Nanobody replacements against a Propionibacterium acidifaciens cupin domain protein

The target was a cupin domain protein from Propionibacterium acidifaciens.

Target sequence: MDERIITIADHARSSEEAAVKTVLHSTDTSSTSVWVVRPGQQVRLHRHHHAGDVWVCLAGTGLYHPGPGVDVPLRAGQVAVAPKEACHGLTNTGDEDVVFVSVCPETSDYEPID

Starting nanobody, numbered sequentially along the chain: QVQLQESGGGLVQAGGSLRLSCAASGTIFRVVNEGWYRQAPGKERELVASIISRGITYYADSVKGRFTISRDNAKNTVYLQMNSLKPEDTAVYYCAVHAEPGEGGYDVESYWGQGTQVTVSS

Co-folded model of the target and the binder:
């Protein structure tokens, strides 16, 4: 059976070392992944010049970073949107895992933001 | 273990040209893109140019039309051709590779060269 409906729990993985991205589905023009960010972990601040990035929070509460030095809560049930050129990252300062789905609708590049 | 080695920097008069090279060694699982960054004294490091594996490029507004990034896949080397250089281009130039470190989907890692000085005199 072709996998057009994907159960996130069957794929999501976490690690003591760092936040883990697991690709759920990928095409030549888009990628859909699940991230698991344990307490104390992060997705480093970065931006894309060629694509936007959409994060759908499924569990926990993370500290979303729309820019250096800026923190906004992102909770289960919320969507964070980073258009092209927009900085984005997340830190888990809480005590539960943060789980979110990332959809990147175009091929992206990566520029780390310190 | 990824290592990056820049070369080609130096002193040049305004209006001149330089070509920077960045040779990569070691095993890289999946390159997202390569880039050239620069840092002038008292300023933060800034992205100058980047290239993804399909050849799509990005340039900072300050260098568009003067600088060209390119990649030689056979040599695993990224170049920055810098033409019509200005004193404002004076900086230490760093190459970087942004890559996934392995299967399993950890966050993108950044690997940096040691930097090469470019000095543009009036």
């Amino acid at each position: 059976m072709d996998e057009r409906i994907i159960t996130i729990a069957d794929h999501a993985r976490s690690s003591e070392e760092a936040a883990v991205k697991t690709v759920l589905h990928s095409t030549d023009t888009s990628s859909t992944s699940v991230w698991v960010v344990r307490p104390g972990q992060q997705v480093r601040l970065h931006r894309h010049h060629h694509a936007g990035d959409v994060w759908v929070c499924l569990a926990g509460t993370g500290l979303y970073h729309p820019g250096p030095g800026v923190d906004v809560p992102l909770r289960a049930g919320q969507v964070a949107v980073a258009p092209k050129e927009a900085c984005h990252g997340l830190t888990n300062t809480g005590d539960e895992d943060v789980v979110f789905v990332s959809v990147c609708p175009e091929t992206s590049d990566y520029e780390p933001i310190d | 273990q990824v290592q990056l080695q820049e070369s080609g920097g130096g002193l040049v008069q305004a209006g001149g040209s330089l070509r920077l090279s960045c040779a990569a060694s070691g095993t890289i699982f999946r390159v997202v893109n390569e880039g050239w960054y620069r840092q002038a004294p008292g300023k933060e490091r800034e992205l100058v140019a980047s290239i993804i594996s399909r050849g799509i490029t990005y340039y900072a507004d300050s260098v568009k039309g003067r600088f060209t990034i390119s990649r030689d896949n056979a040599k695993n080397t990224v170049y920055l051709q810098m033409n019509s250089l200005k004193p404002e281009d004076t900086a230490v130039y760093y190459c970087a590779v942004h890559a996934e470190p392995g299967e399993g989907g950890y966050d993108v890692e950044s690997y940096w060269g040691q930097g090469t000085q470019v000095t543009v005199s009036s």

All structures and binding outcomes here came from computational prediction, and none was measured.

When E109L went into the binder, predicted affinity for the target held about level. This CDR3 glutamate only grazed target R44, and leucine did the same. Trading a charge for a hydrophobic group apparently mattered little at such a marginal contact, and the starting design remained the current lead.

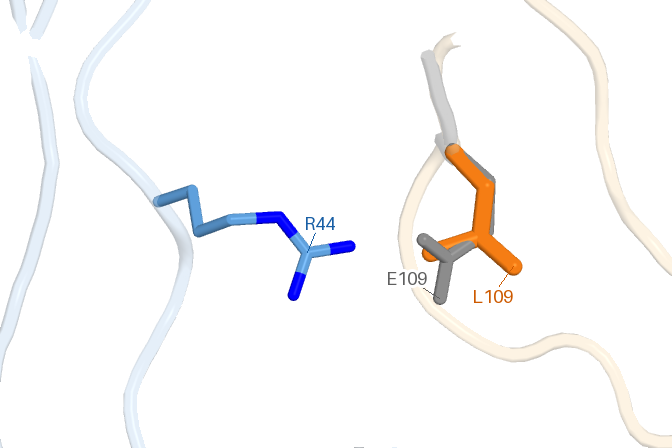
Binder E109L beside target R44, with the old side chain in gray, the new one in orange and the target in blue. These views use one predicted model apiece and draw its polar contacts as dashes; the text goes by what most predictions agree on, which may be fewer bonds.

Y58M left the nanobody a far weaker binder in the prediction. The CDR2 tyrosine had rested against target H49, whereas the methionine variant could not be placed reliably on the target. A flexible chain was probably a poor substitute for a flat ring against histidine. Tyrosine stayed.

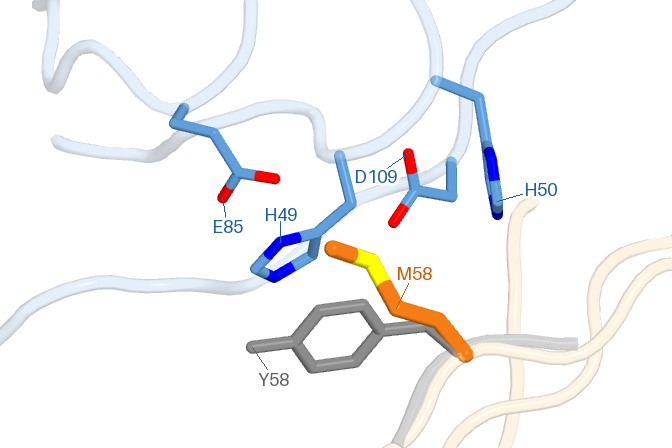
Binder Y58M laid onto the earlier design's pose, with target H49, H50, E85 and D109.

The computed verdict on G104L was affinity-enhancing, and this variant became the current lead. Like the glycine before it, the CDR3 leucine only brushed target V20 and K21, although binder D107 gained a contact with target V43. The local contacts did not explain the gain; a subtle change in how the loop sat was one possibility.

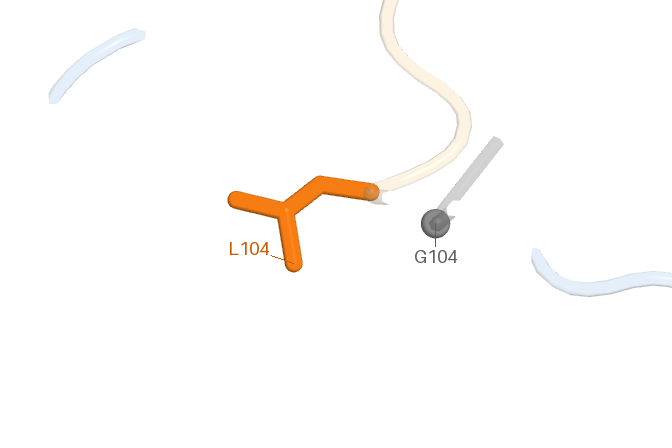
Binder G104L, with no target residue close enough to be drawn.

With G105E in the binder, predicted affinity fell. This CDR3 glycine made a hydrogen bond from its backbone to that of target K21, and glutamate kept the bond without adding a contact. Despite the lysine nearby, no salt bridge appeared, so the side chain may have cost conformational freedom for nothing in return. It was not kept.

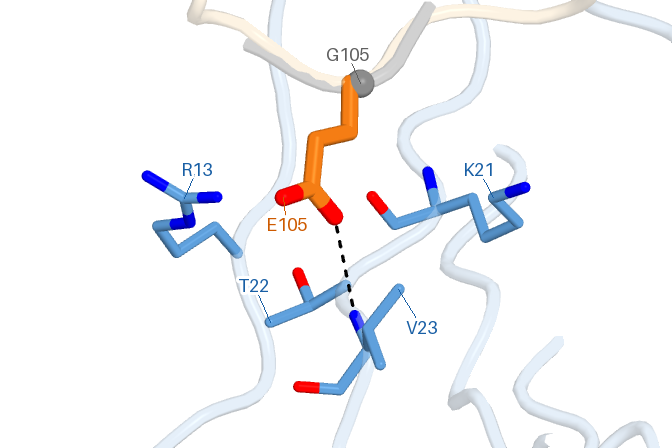
Binder G105E with target R13, K21, T22 and V23.

Y58H made the nanobody a weaker predicted binder and was dropped. Histidine still lay against target H49, as tyrosine had, and even added a hydrogen bond to it. Taken with the methionine result, this suggested that a broad aromatic surface was worth more here than an extra polar contact.

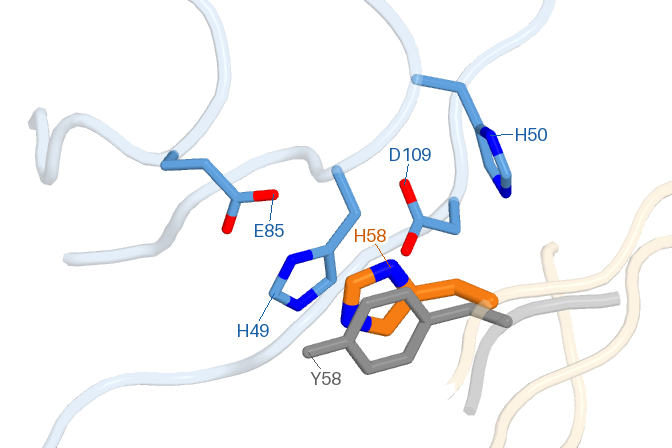
Binder Y58H with target H49, H50, E85 and D109.

L104W came out as affinity-reducing in the prediction, so leucine stayed. Tryptophan retained the glancing contacts with target V20 and K21 and reached target R13 just as lightly. The larger ring seemingly found no snug place to bury itself, though contacts this faint gave no clear cause for the loss.

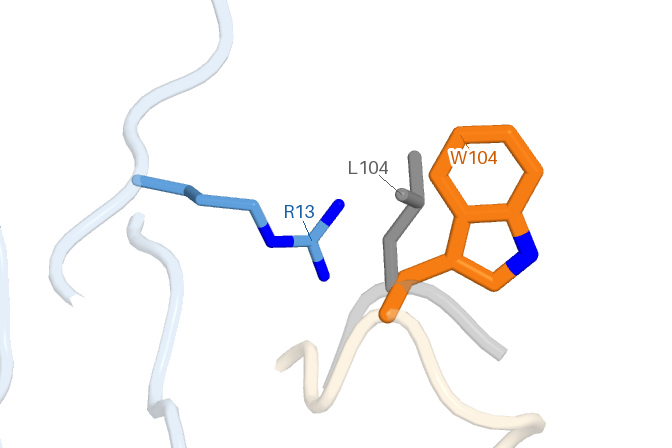
Binder L104W with target R13.

When I52K/L104R/Y106R went in together, modelled affinity dropped, and the current lead stood. In CDR2, I52 had touched target T107 and D109; lysine kept T107 but exchanged D109 for S108, bonding to its backbone. Binder R104 replaced leucine's faint contacts with a backbone hydrogen bond to target R13. In CDR3, Y106 had covered target S15, E17, A18 and V20 and hydrogen-bonded to S15, while arginine engaged only E17, with a salt bridge. A salt bridge that binder E109 made to target R44 in the current lead also disappeared. Losing the ring's broad coverage was a plausible cost, but no single replacement could be blamed.

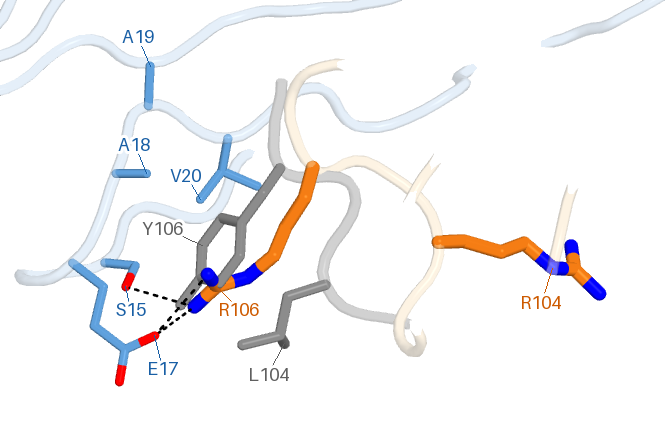
Binder Y106R and L104R with target S15, E17, A18, A19 and V20.

Y58W left the nanobody a stronger predicted binder and joined G104L in the current lead. Tryptophan leaned on target H49, the same partner tyrosine had used. The likely advantage was its wider ring face, which fitted the whole series: tryptophan ahead of tyrosine, the smaller histidine behind, and ringless methionine far behind.

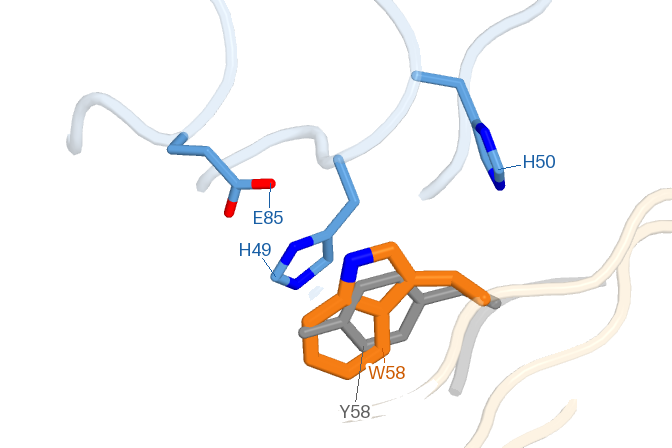
Binder Y58W with target H49, H50 and E85.

The prediction for G105V was strongly affinity-reducing, and glycine was retained. Where glycine had paired with the backbone of target K21, the valine variant gave no trustworthy bound arrangement to inspect. Valine branches right next to the main chain and may have prevented the loop shape that this pairing needed.

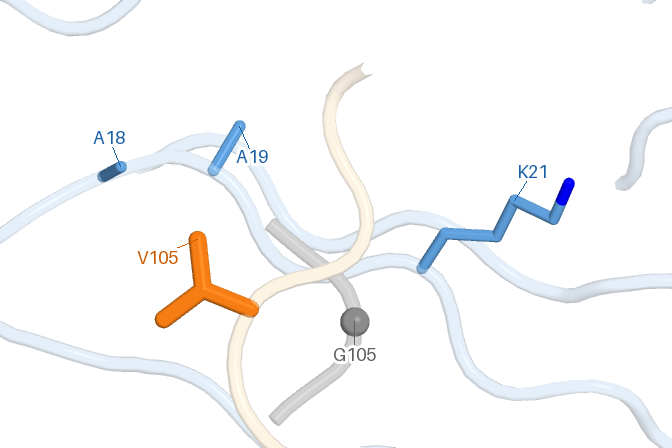
Binder G105V with target A18, A19 and K21.

Putting N33T/I52T/Y106F into the binder raised predicted affinity, and all three were carried into the current lead. In CDR1, T33 kept asparagine's hydrogen bond to the backbone of target Y110 but gave up its packing against D109 and Y110. Binder T52 held on to target D109 and let go of T107. Binder F106 covered target S15, E17, A18 and V20 as tyrosine had, without the hydrogen bond to S15. Elsewhere, binder W58 gained contact with target H50, and binder E109 lost its salt bridge to target R44. The credit could not be divided, but the tyrosine hydroxyl was evidently dispensable in this combination.

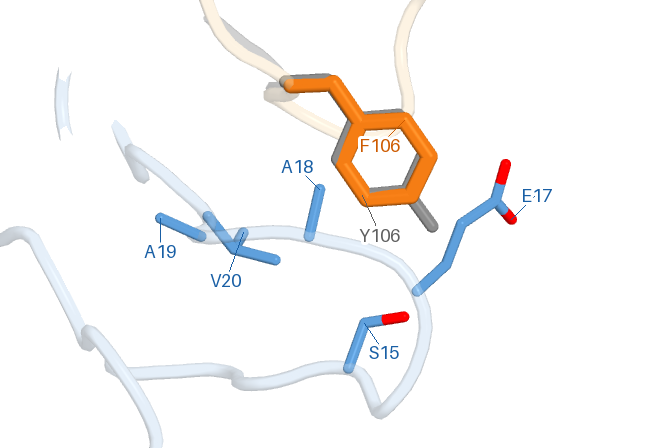
Binder Y106F with target S15, E17, A18, A19 and V20.

H98D produced a much weaker binder in the model and was discarded. The CDR3 histidine had nestled against target Y110 and P112, and with aspartate the complex could not be modelled with confidence. A short, charged side chain was presumably ill suited to those rings, especially in a target segment that also carried the acidic D109 and E111.

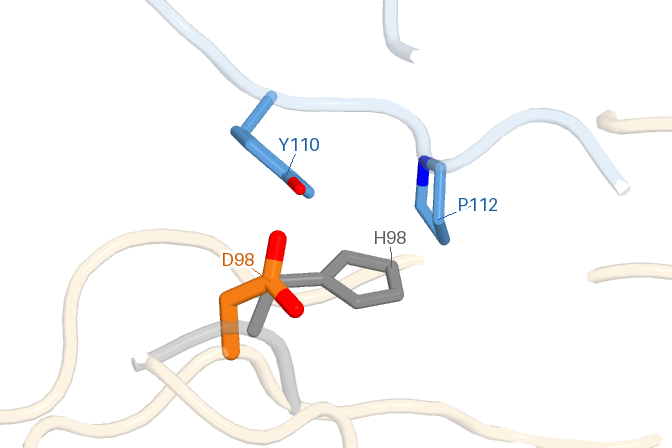
Binder H98D laid onto the earlier design's pose, with target Y110 and P112.

G105Q was computed to be sharply affinity-reducing, leaving the current lead unchanged. Glutamine preserved the backbone hydrogen bond with target K21 and added packing against it, while binder D107 gained contact with target V43 and a salt bridge to R44. Those gains did not account for the result. With acidic, branched and neutral polar replacements all losing, the likeliest reading was that the loop needed glycine's backbone freedom.

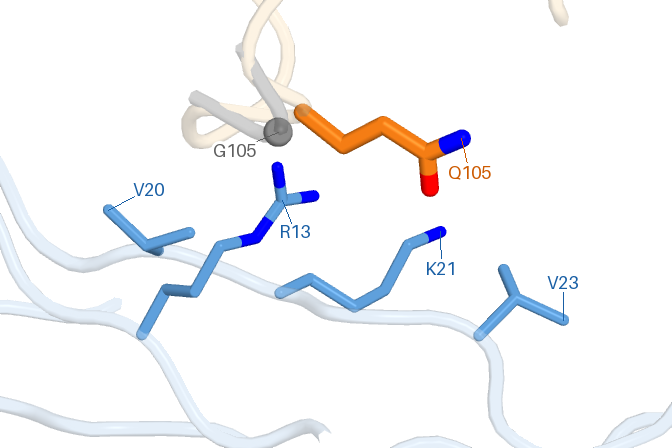
Binder G105Q with target R13, V20, K21 and V23.

When F106Q was introduced, predicted affinity fell steeply. Glutamine hydrogen-bonded to target S15 and E17, but of the surface phenylalanine had covered it packed only against A18. Binder D107 gained a backbone bond with target A19, contact with V43 and a salt bridge to R44, while binder framework residue Y37 lost touch with target E111. The new polar bonds apparently could not make up for the ring, and phenylalanine stayed.

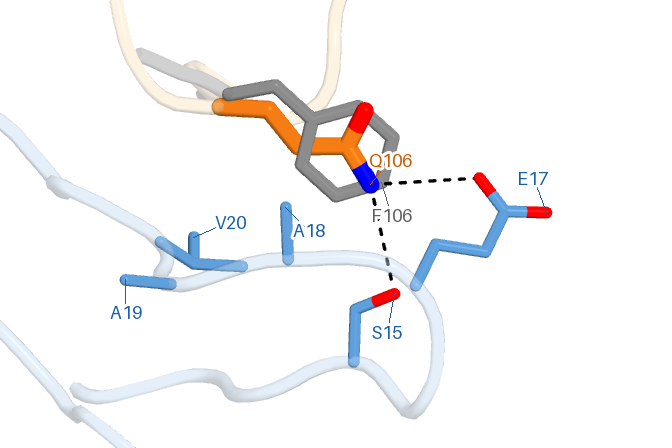
Binder F106Q with target S15, E17, A18, A19 and V20.

F106N left a far weaker predicted binder and was set aside. The short amide merely skimmed target A19 and V20 in place of the ring's broad contact. Binder R54 picked up target E106, binder D107 again gained target V43 and the R44 salt bridge, and binder Y37 again lost target E111. This strengthened the inference that binder position 106 needed a large, mostly nonpolar face.

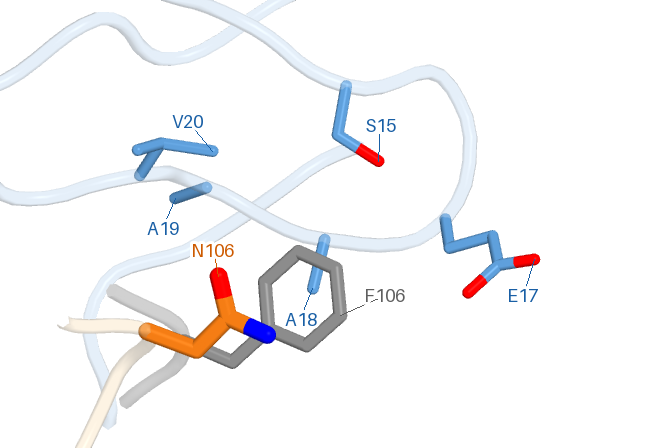
Binder F106N with target S15, E17, A18, A19 and V20.

The modelled effect of D107W was a large loss of affinity, so aspartate stayed. This CDR3 residue had fitted against target W35 and R44 and hydrogen-bonded to the R44 backbone. Tryptophan abandoned all of that for target A18. Binder F106 also lost target S15 and E17, and binder Y37 lost target E111, suggesting that the bulky ring did not fit and disturbed the surrounding interface.

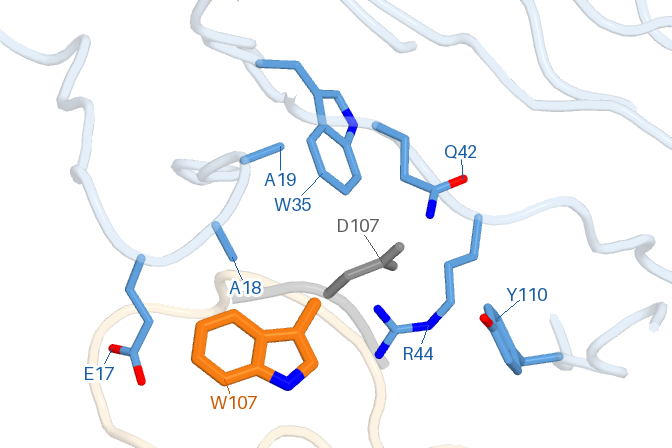
Binder D107W with target E17, A18, A19, W35, Q42, R44 and Y110.

With E100L in the binder, predicted affinity stayed about the same, and the current lead was kept. The CDR3 glutamate had formed a salt bridge with target K21, whereas leucine found no consistent partner. The bridge probably contributed little overall, as often happens when charged groups must give up water to pair.

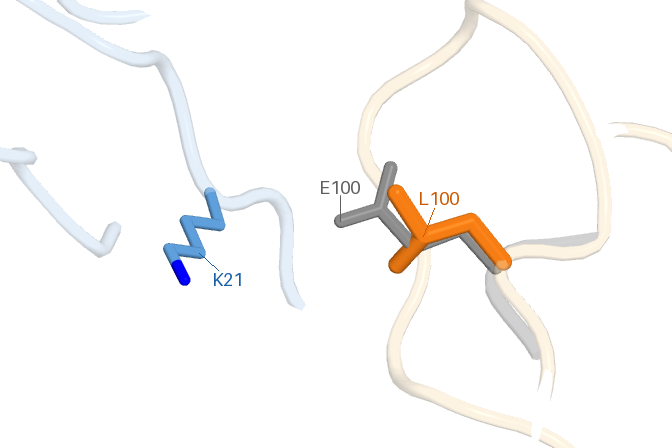
Binder E100L with target K21.

T33L/R54Y/D107W made the nanobody a far weaker predicted binder, and none of these replacements was kept. Beforehand, binder T33 had bonded to the backbone of target Y110, binder R54 in CDR2 had rested on target T107, and binder D107 had engaged target W35 and R44. The variant yielded no dependable complex. D107W had been very damaging alone and could have been enough, so the other replacements could not be judged.

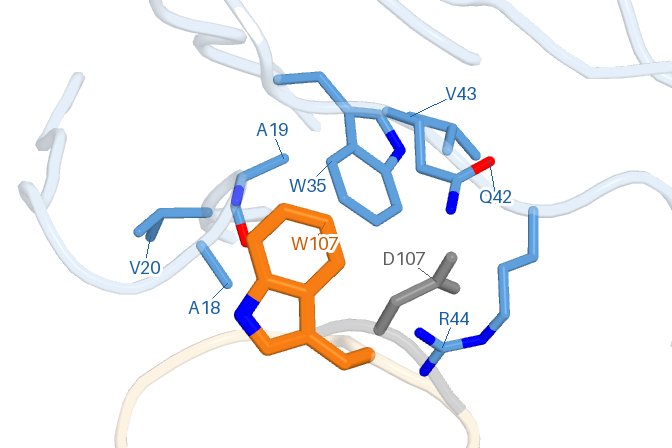
Binder D107W, with the variant laid onto the earlier design's pose, near target A18, V20, W35, Q42 and R44.

The best design overall carried N33T/I52T/Y58W/G104L/Y106F. It was predicted to bind far better than the starting nanobody, and its interface was modelled with confidence.

Final sequence: QVQLQESGGGLVQAGGSLRLSCAASGTIFRVVTEGWYRQAPGKERELVASITSRGITWYADSVKGRFTISRDNAKNTVYLQMNSLKPEDTAVYYCAVHAEPGELGFDVESYWGQGTQVTVSS

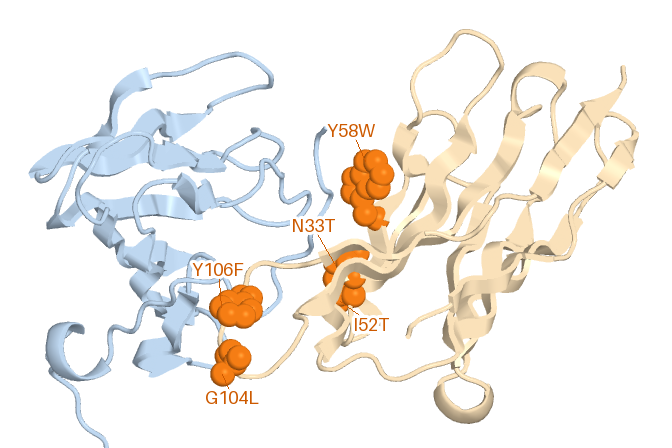
The whole final complex, with the target in pale blue, the binder in pale orange and the side chains that differ from the start as orange spheres.

For this target, the predictions favored aromatic side chains at the binder's main packing sites: tryptophan at 58 against target H49 and H50, phenylalanine at 106 across target S15, E17, A18 and V20, and histidine at 98 against target Y110 and P112, although only aspartate was compared there. They also favored glycine at binder 105 for backbone pairing with target K21, and a compact aspartate at binder 107 beside target W35 and R44. Leucine was the preferred residue at binder 104, where the final model showed a backbone hydrogen bond to target R13. Threonines at binder 33 and 52 were supported only as a package with F106. Binder Y37, R45, L47, I56, T57 and V108 also met the target but were never varied.

The predictions went against adding a side chain at binder 105, shrinking or removing the ring at 58, putting polar nonaromatic residues at 106, placing an acid at 98, and introducing tryptophan's bulk at 104 or 107. Binder glutamates 100 and 109 could each become leucine with little effect. In general, the predictions favored keeping ring packing and the CDR3 glycine at 105 over collecting extra hydrogen bonds or salt bridges.